# A minibinder against a DUF4183 domain-containing protein

The starting design is a 66-residue minibinder that lays its second and third helices, and the loop between them, against strands and loops of its target, a DUF4183 domain-containing protein. All structures and binding outcomes here are computed predictions rather than measurements.

Starting design: HPAKRRLELLVEKYRDDPPLRRFAENALDQFENVERQSPGFSDKKFEAMEDEMVERFELYKRALAQ

Target: MATKLFKLVVDAVTTTDTDIHPEVENYFYELSETERSGSTVTIPSTLFTDSEGTAVTGNLTTAAANNGYYLLFINGVLQQSSLYTVSVDGSEVVITNADSILVGTPITLVVNNFVPDSDSTTTVTT

This is the structural model for those sequences.
């Protein structure tokens, strides 16, 4: 048991850059007219599901200053940064110029934050 | 930042394929937005972000071919 866990951690180190480690959150929503007002769609955080299919129960993870970024996909197409805003507290996502987005269209928000280099030494204990 | 060069090349390579060109243009736009908004972003963070954007582009290209 302990040997397998130790081997897994070693494999993870050898497959990634040792200086940074990305932590990725994926959030999924399918367009509903309830969130549309004019050409704007406003999606409360609790209408997203995570990558395990579980409804979000609080705020979304947000991109940290100087350490993160967002990617937004509409029907698998990456969107330019000016078309959407993630609220500062992560409570909602606002998409503008959304007139042509059809009901049922999948919308994906990816939040990427990097792990600081100096704190990685304590994650491996058996 | 030099790491965005691959995204610039994708825009040129697919200039006559609007869905792929648009995706590459939007990736370049997001890269440039991070350049402006995150002056503390290290070279390795820019490189990792560009790598993810290129991987997402390739997934999109494969999905269109299916």
């Amino acid at each position: 048991m302990a040997t397998k866990l130790f081997k897994l951690v070693v494999d993870a180190v050898t497959t990634t850059d040792t200086d940074i480690h990305p932590e990725v959150e994926n959030y999924f929503y399918e367009l509903s007219e309830t969130e549309r007002s004019g050409s704007t769609v406003t999606i409360p955080s609790t209408l997203f599901t995570d990558s395990e299919g579980t409804a979000v129960t609080g705020n979304l993870t947000t991109a940290a200053a100087n350490n993160g970024y967002y990617l937004l996909f509409i029907n698998g197409v990456l969107q330019q940064s000016s078309l959407y805003t993630v609220s500062v507290d992560g409570s909602e996502v606002v998409i503008t110029n959304a007139d042509s987005i059809l009901v049922g269209t999948p919308i994906t928000l990816v939040v990427n934050n990097f792990v600081p280099d100096s704190d990685s030494t304590t994650t491996v204990t058996t | 930042h030099p790491a965005k060069r691959r995204l610039e090349l994708l825009v040129e390579k697919y200039r006559d394929d609007p869905p792929l060109r648009r995706f590459a243009e939007n990736a370049l736009d997001q890269f440039e937005n991070v350049e402006r908004q995150s002056p503390g972003f290290s070279d390795k963070k820019f490189e990792a972000m560009e790598d993810e954007m290129v991987e997402r582009f390739e997934l999109y290209k494969r999905a269109l071919a299916q």

Helix 2 runs along target V77 to S81, and the connecting loop meets target N66 to G68. Helix 3 crosses a largely hydrophobic surface formed by target I20, F114, Y69, L71 and F73. Residues belong to the binder unless labelled as the target's. Each variant is built on, and compared with, the best design so far, called the reference.

## The connecting loop and the strand face

The first variant changes S to N at position 38, in the loop, and A to Y at position 48, in helix 3. S38 only grazes target N66, and A48 rests on target F114. The predicted effect on binding is favorable, and this becomes the reference. N38 hydrogen-bonds to the backbone of target N66, while Y48 spans target P22 and F114. Either a better anchored loop or broader ring packing could account for the gain.

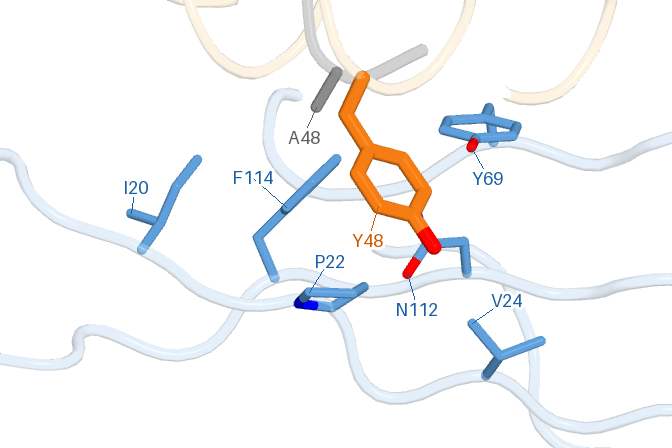
A to Y at position 48 near target P22 and F114, with the old side chain gray, the new one orange and target residues blue. Throughout, dashed lines are the polar contacts of just the one model drawn; the description keeps to bonds found in a majority of the models.

Next come A to I at position 27, in helix 2, and E to L at position 52, in helix 3. A27 brushes target L78, while E52 hydrogen-bonds to target Y69 and touches target L71. When the pair is modeled, the complex is destabilized, so neither is kept. I27 meets target L78, and L52 lies against target Y69 and L71 without the hydrogen bond. The added nonpolar contact does not explain the loss.

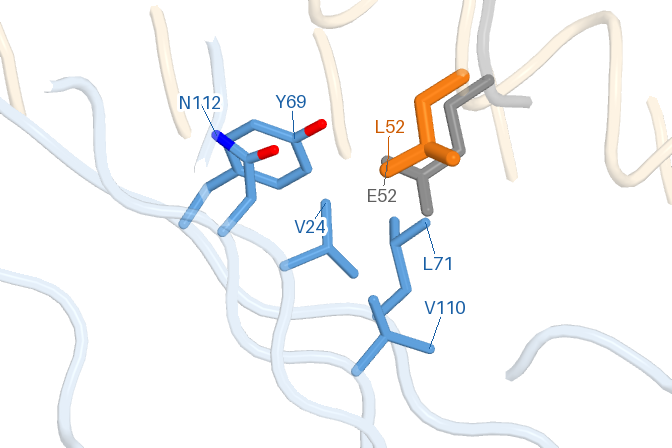
E to L at position 52, near target Y69 and L71.

Another variant pairs F to Y at position 41 with R to W at position 56. F41, in the loop, covers target N66 through Y69, and R56, in helix 3, leans on target F73. The predicted interaction loses a great deal of strength against the reference. Y41 hydrogen-bonds to the backbone of target G68 but leaves target Y69, while W56 stays on target F73. The hydroxyl may displace the ring, or tryptophan may be too bulky.

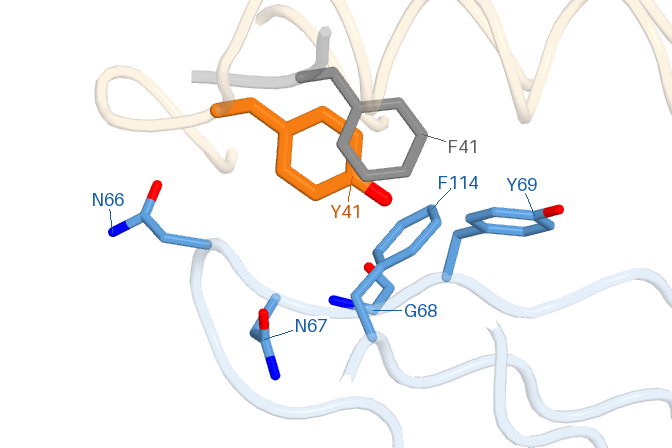
F to Y at position 41, beside target N66 through Y69.

Three helix 3 mutations follow: K to Y at position 45, Y to M at position 48 and M to I at position 49. K45 hydrogen-bonds to target N66 and N67 and touches target I20 and F114. Y48 covers target P22 and F114, and M49 meets target Y69. This variant is flagged as probably binding far more loosely than the reference. Its placement is too uncertain to read contacts from or to single out a mutation.

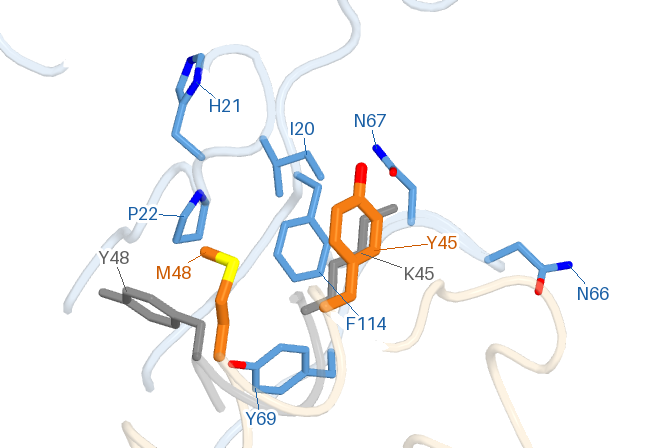
Y to M at position 48 and K to Y at position 45, with target I20, P22 and F114.

D to Y at position 29, in helix 2, is combined with E to L at position 52. D29 touches target Q80 and hydrogen-bonds to target S81, while E52 contacts target Y69 and L71. The computed effect on binding is roughly neutral, and the reference stands. Y29 and L52 stay on target Q80 and L71 respectively, without the old hydrogen bonds. Q30 now bonds to target S81, which may compensate.

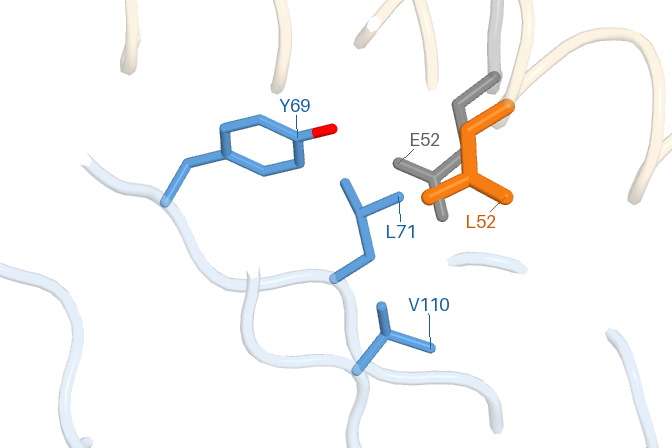
E to L at position 52, with target Y69, L71 and V110.

The next variant carries Y to H at position 48, M to Y at position 49 and R to E at position 56. Y48 sits on target P22 and F114, M49 on target Y69, and R56 on target F73. When modeled, the complex is greatly destabilized. Those contacts survive and H48 adds a hydrogen bond to target Y69, but the binder shifts and helix 2 loses contacts. Changed bulk or charge on one helix may unseat the other.

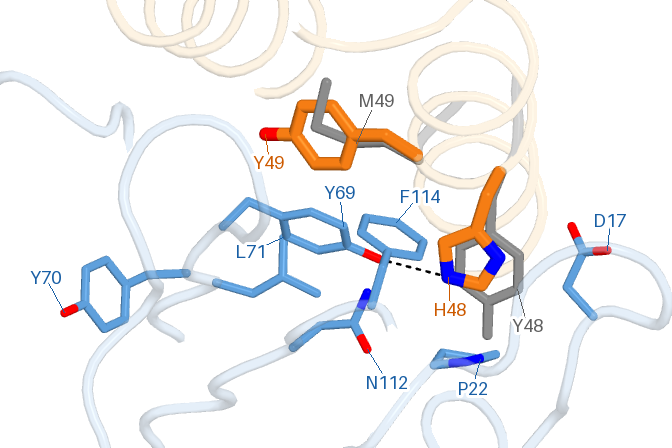
Y to H at position 48 and M to Y at position 49 near target P22, Y69 and F114, with the old binder overlaid on the new pose.

## Polar edges and the middle of helix 3

N to Y at position 26 comes with M to I at position 49 and R to I at position 56. N26, in helix 2, hydrogen-bonds to the backbone of target L78, while M49 and R56 touch target Y69 and F73 respectively. The predicted interaction is much weaker than the reference's. Y26 touches only target Q80. Both isoleucines keep the old partners, and I56 also reaches target V13. Losing the short amide's backbone bond is one plausible cost.

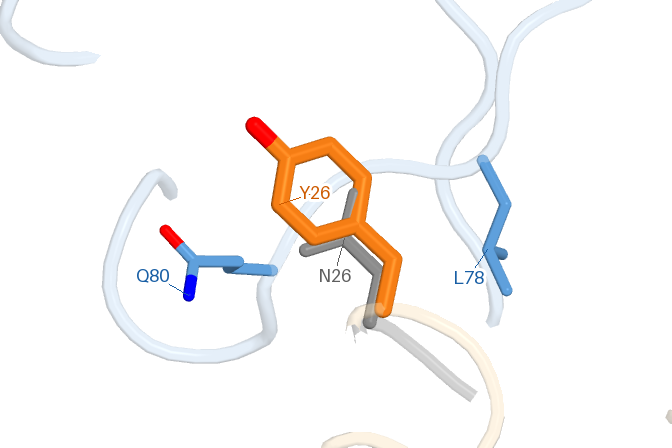
N to Y at position 26 near target L78 and Q80, with the old binder overlaid on the new pose.

D to N at position 16 accompanies K to Q at position 45. D16, in a loop, has no lasting target contact, whereas K45 bonds to target N66 and N67. Predicted binding is probably indistinguishable from the reference, which stays. N16 remains uninvolved, and Q45 keeps target I20, F114 and the bond to target N67. The lysine's charge appears dispensable.

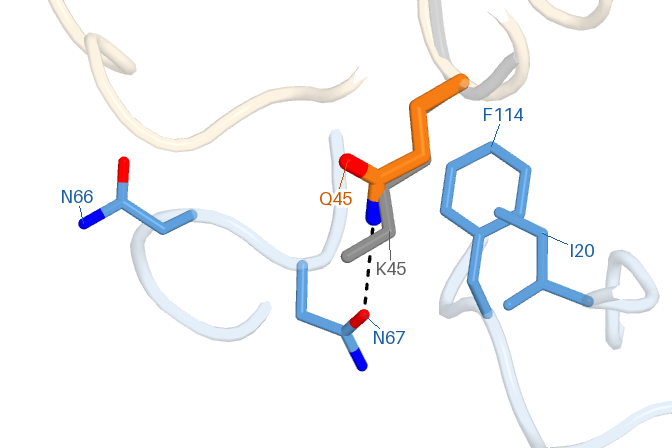
K to Q at position 45, among target I20, N66, N67 and F114.

Within helix 3, E to V at position 50 is paired with E to F at position 52. E50 has no consistent target partner, and E52 contacts target Y69 and L71. The predicted effect is favorable, and both mutations enter the reference. V50 stays off the target, while F52 gives up the hydrogen bond and spreads over target L71, F73 and V110. A ring probably suits this hydrophobic patch better than a carboxylate, although V50 could contribute indirectly.

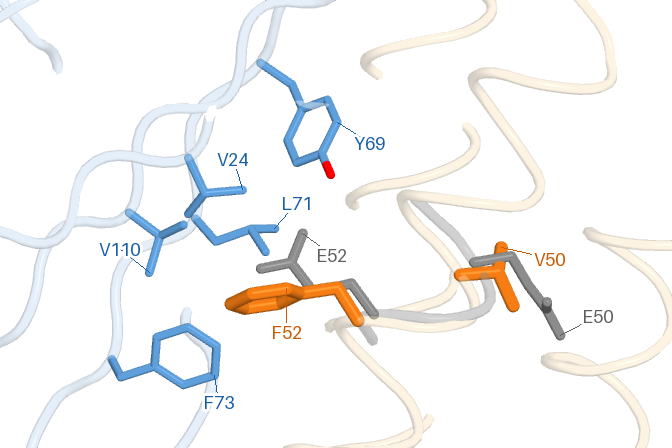
E to F at position 52 and E to V at position 50, with target L71, F73 and V110.

The following variant has N to S at position 38 and Y to V at position 48. N38 bonds to the backbone of target N66, and Y48 now covers target I20, P22 and F114. The modeled complex is destabilized. S38 loses the hydrogen bond, and V48 falls short of target I20. The longer reach of N38 and Y48 seems useful, though their contributions are not separated.

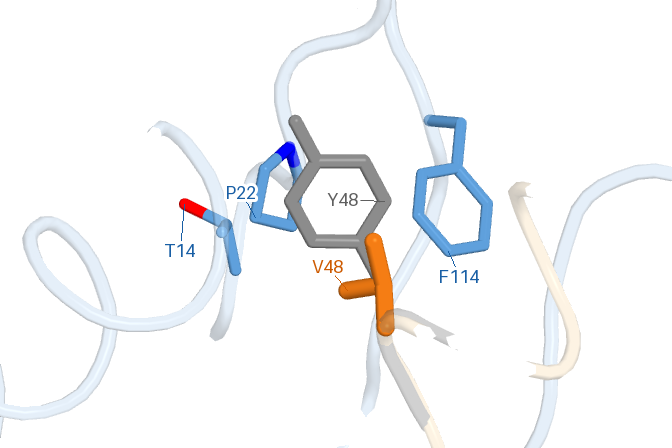
Y to V at position 48 near target P22 and F114, with the old binder overlaid on the new pose.

## Around target Y69 and L78

F to Y at position 23 is tried with M to V at position 49. F23, in helix 2, nestles among target F73, V77 and L78, and M49 touches target Y69. The predicted interaction loses much of its strength. Y23 no longer meets target F73, while V49 stays on target Y69. A hydroxyl may be unwelcome in the nonpolar site around position 23, although F41 and K45 also lose contacts.

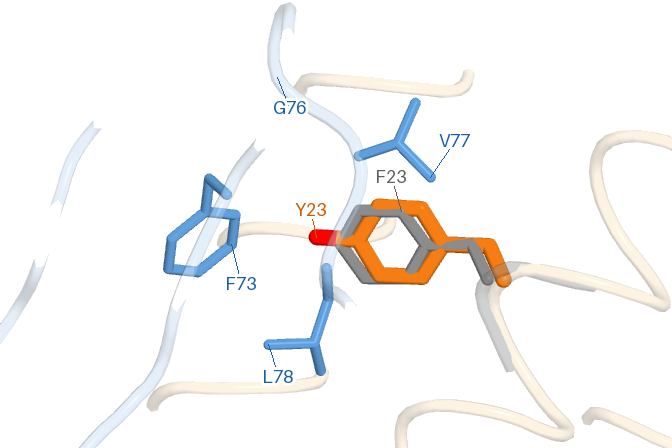
F to Y at position 23, beside target F73, V77 and L78.

Next are N to Q at position 26 and M to K at position 49. N26 bonds to the backbone of target L78 and touches target Q79 and Q80, while M49 rests on target Y69. The prediction flags this variant as probably far looser. Q26 retains only packing against target L78, and K49 still meets target Y69. The longer amide may overshoot its partner, and burying lysine's charge could also be costly.

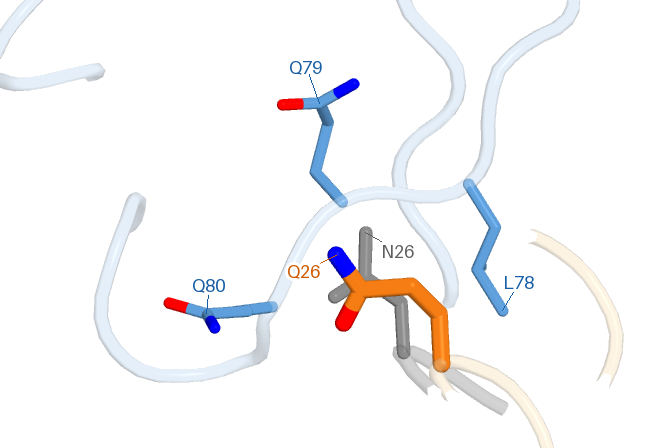
N to Q at position 26, beside target L78, Q79 and Q80.

F to Y at position 41 returns, now with M to D at position 49. F41 covers target N66 through Y69 and target F114, and M49 shares target Y69. The computed effect on binding is strongly detrimental. Y41 loses only target G68, and D49 remains on target Y69, so the contacts explain little. Stripping water from the new hydroxyl or carboxylate may be the penalty.

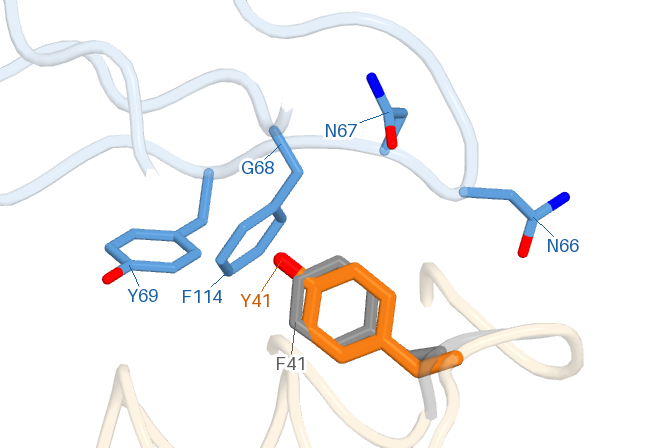
F to Y at position 41, with target N66 through Y69 and F114.

K to Q at position 45 is joined by M to P at position 49. K45 bonds to target N66 and N67 and touches target F114, while M49 meets target Y69. The modeled complex is essentially as stable as before, and the reference is kept. Q45 lies against target I20 and F114, and P49 against target Y69. Proline usually strains a helix, but new bonds from Q37 and N38 to the target backbone may offset that.

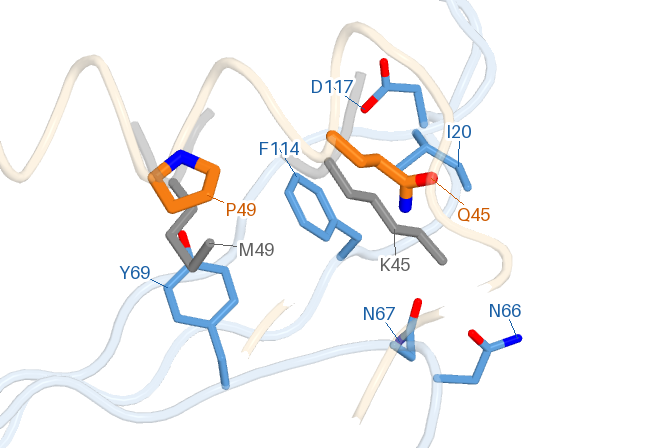
K to Q at position 45 and M to P at position 49, near target I20, Y69 and F114.

Another variant combines L to I at position 28, K to Q at position 45 and M to V at position 49. L28, in helix 2, makes no regular target contact. K45 engages target N66, N67 and F114, and M49 touches target Y69. The predicted interaction gains strength, and all three mutations are carried forward. I28 stays off the target, Q45 meets target I20 and F114, and V49 keeps target Y69. Q30 gains hydrogen bonds to target S81 and Y84, but these also appear in the much weaker variant with Y23 and V49, so they do not guarantee a gain. No single mutation can take the credit.

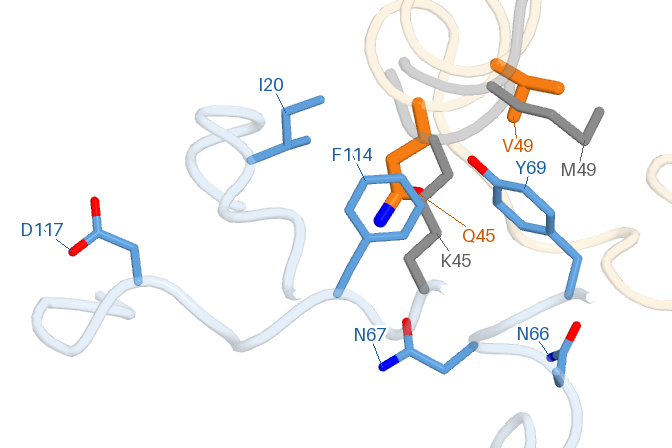
K to Q at position 45 and M to V at position 49, near target I20, Y69 and F114.

## Along the length of helix 3

Y to A at position 48 comes with R to Q at position 56 and A to L at position 63. Y48 covers target I20, P22 and F114. R56 touches target F73 and hydrogen-bonds to the target's N26, while A63 has no steady partner. Binding is flagged as probably far looser than in the reference. A48 reaches only target F114, Q56 keeps target F73 without the hydrogen bond, and L63 adds no contact. The missing ring and the missing bond are both likely contributors.

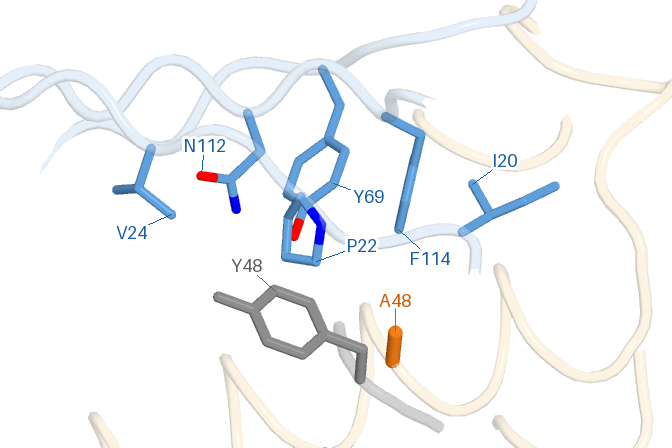
Y to A at position 48, with target I20, P22 and F114.

V to L at position 49 is paired with Y to L at position 60. V49 touches target Y69, and Y60 lies on target V77. The predicted effect is detrimental, so neither is adopted. Both leucines keep those partners and L49 adds target L71, but Q30 loses contacts with target S81 and R56 loses its bond to target N26. Altered packing may pull these polar groups out of alignment.

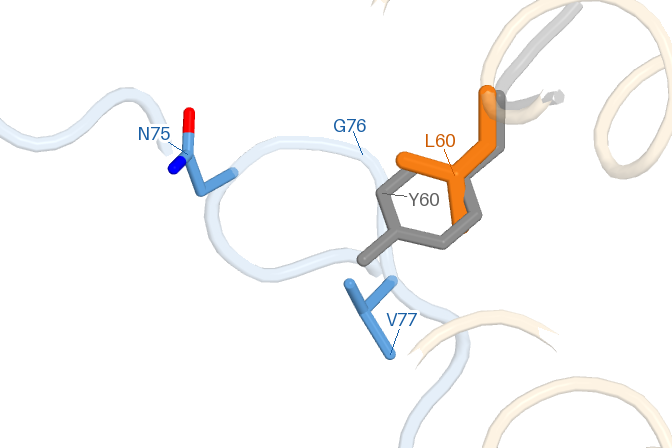
Y to L at position 60, beside target N75, G76 and V77.

## The whole interface

The best design overall is the variant that introduces I28, Q45 and V49, while inheriting N38, Y48, V50 and F52. It is predicted to bind far better than the starting design, with a confidently modeled interface.

Final design: HPAKRRLELLVEKYRDDPPLRRFAENAIDQFENVERQNPGFSDKQFEYVVDFMVERFELYKRALAQ

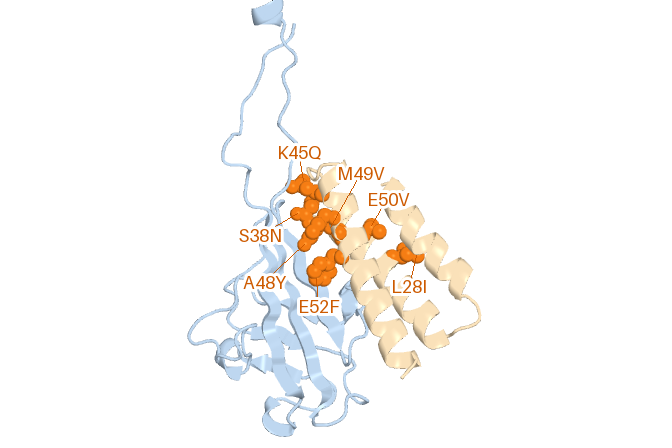
The final complex, with the target pale blue, the binder pale orange and side chains that differ from the start as orange spheres.

Because mutations are always tested in groups, preferences at single positions are inferences. The predictions favor aromatic rings across the target's hydrophobic face: F23 on target F73, V77 and L78; F41 on target Y69 and F114; Y48 on target I20, P22 and F114; F52 on target L71 and V110; and Y60 on target V77. Among these rings, a compact nonpolar residue such as valine suffices at position 49, alongside a neutral glutamine at position 45.

At the edges, they favor polar side chains that reach the target backbone: N26 to target L78, D29 and Q30 to target S81, and N38 to the target stretch from N66 to G68. Arginine is favored at position 56, since every variant replacing it fares far worse. The predictions argue against hydroxyls on the rings at positions 23 and 41, larger residues at position 26, smaller ones at position 48, and charge at position 49.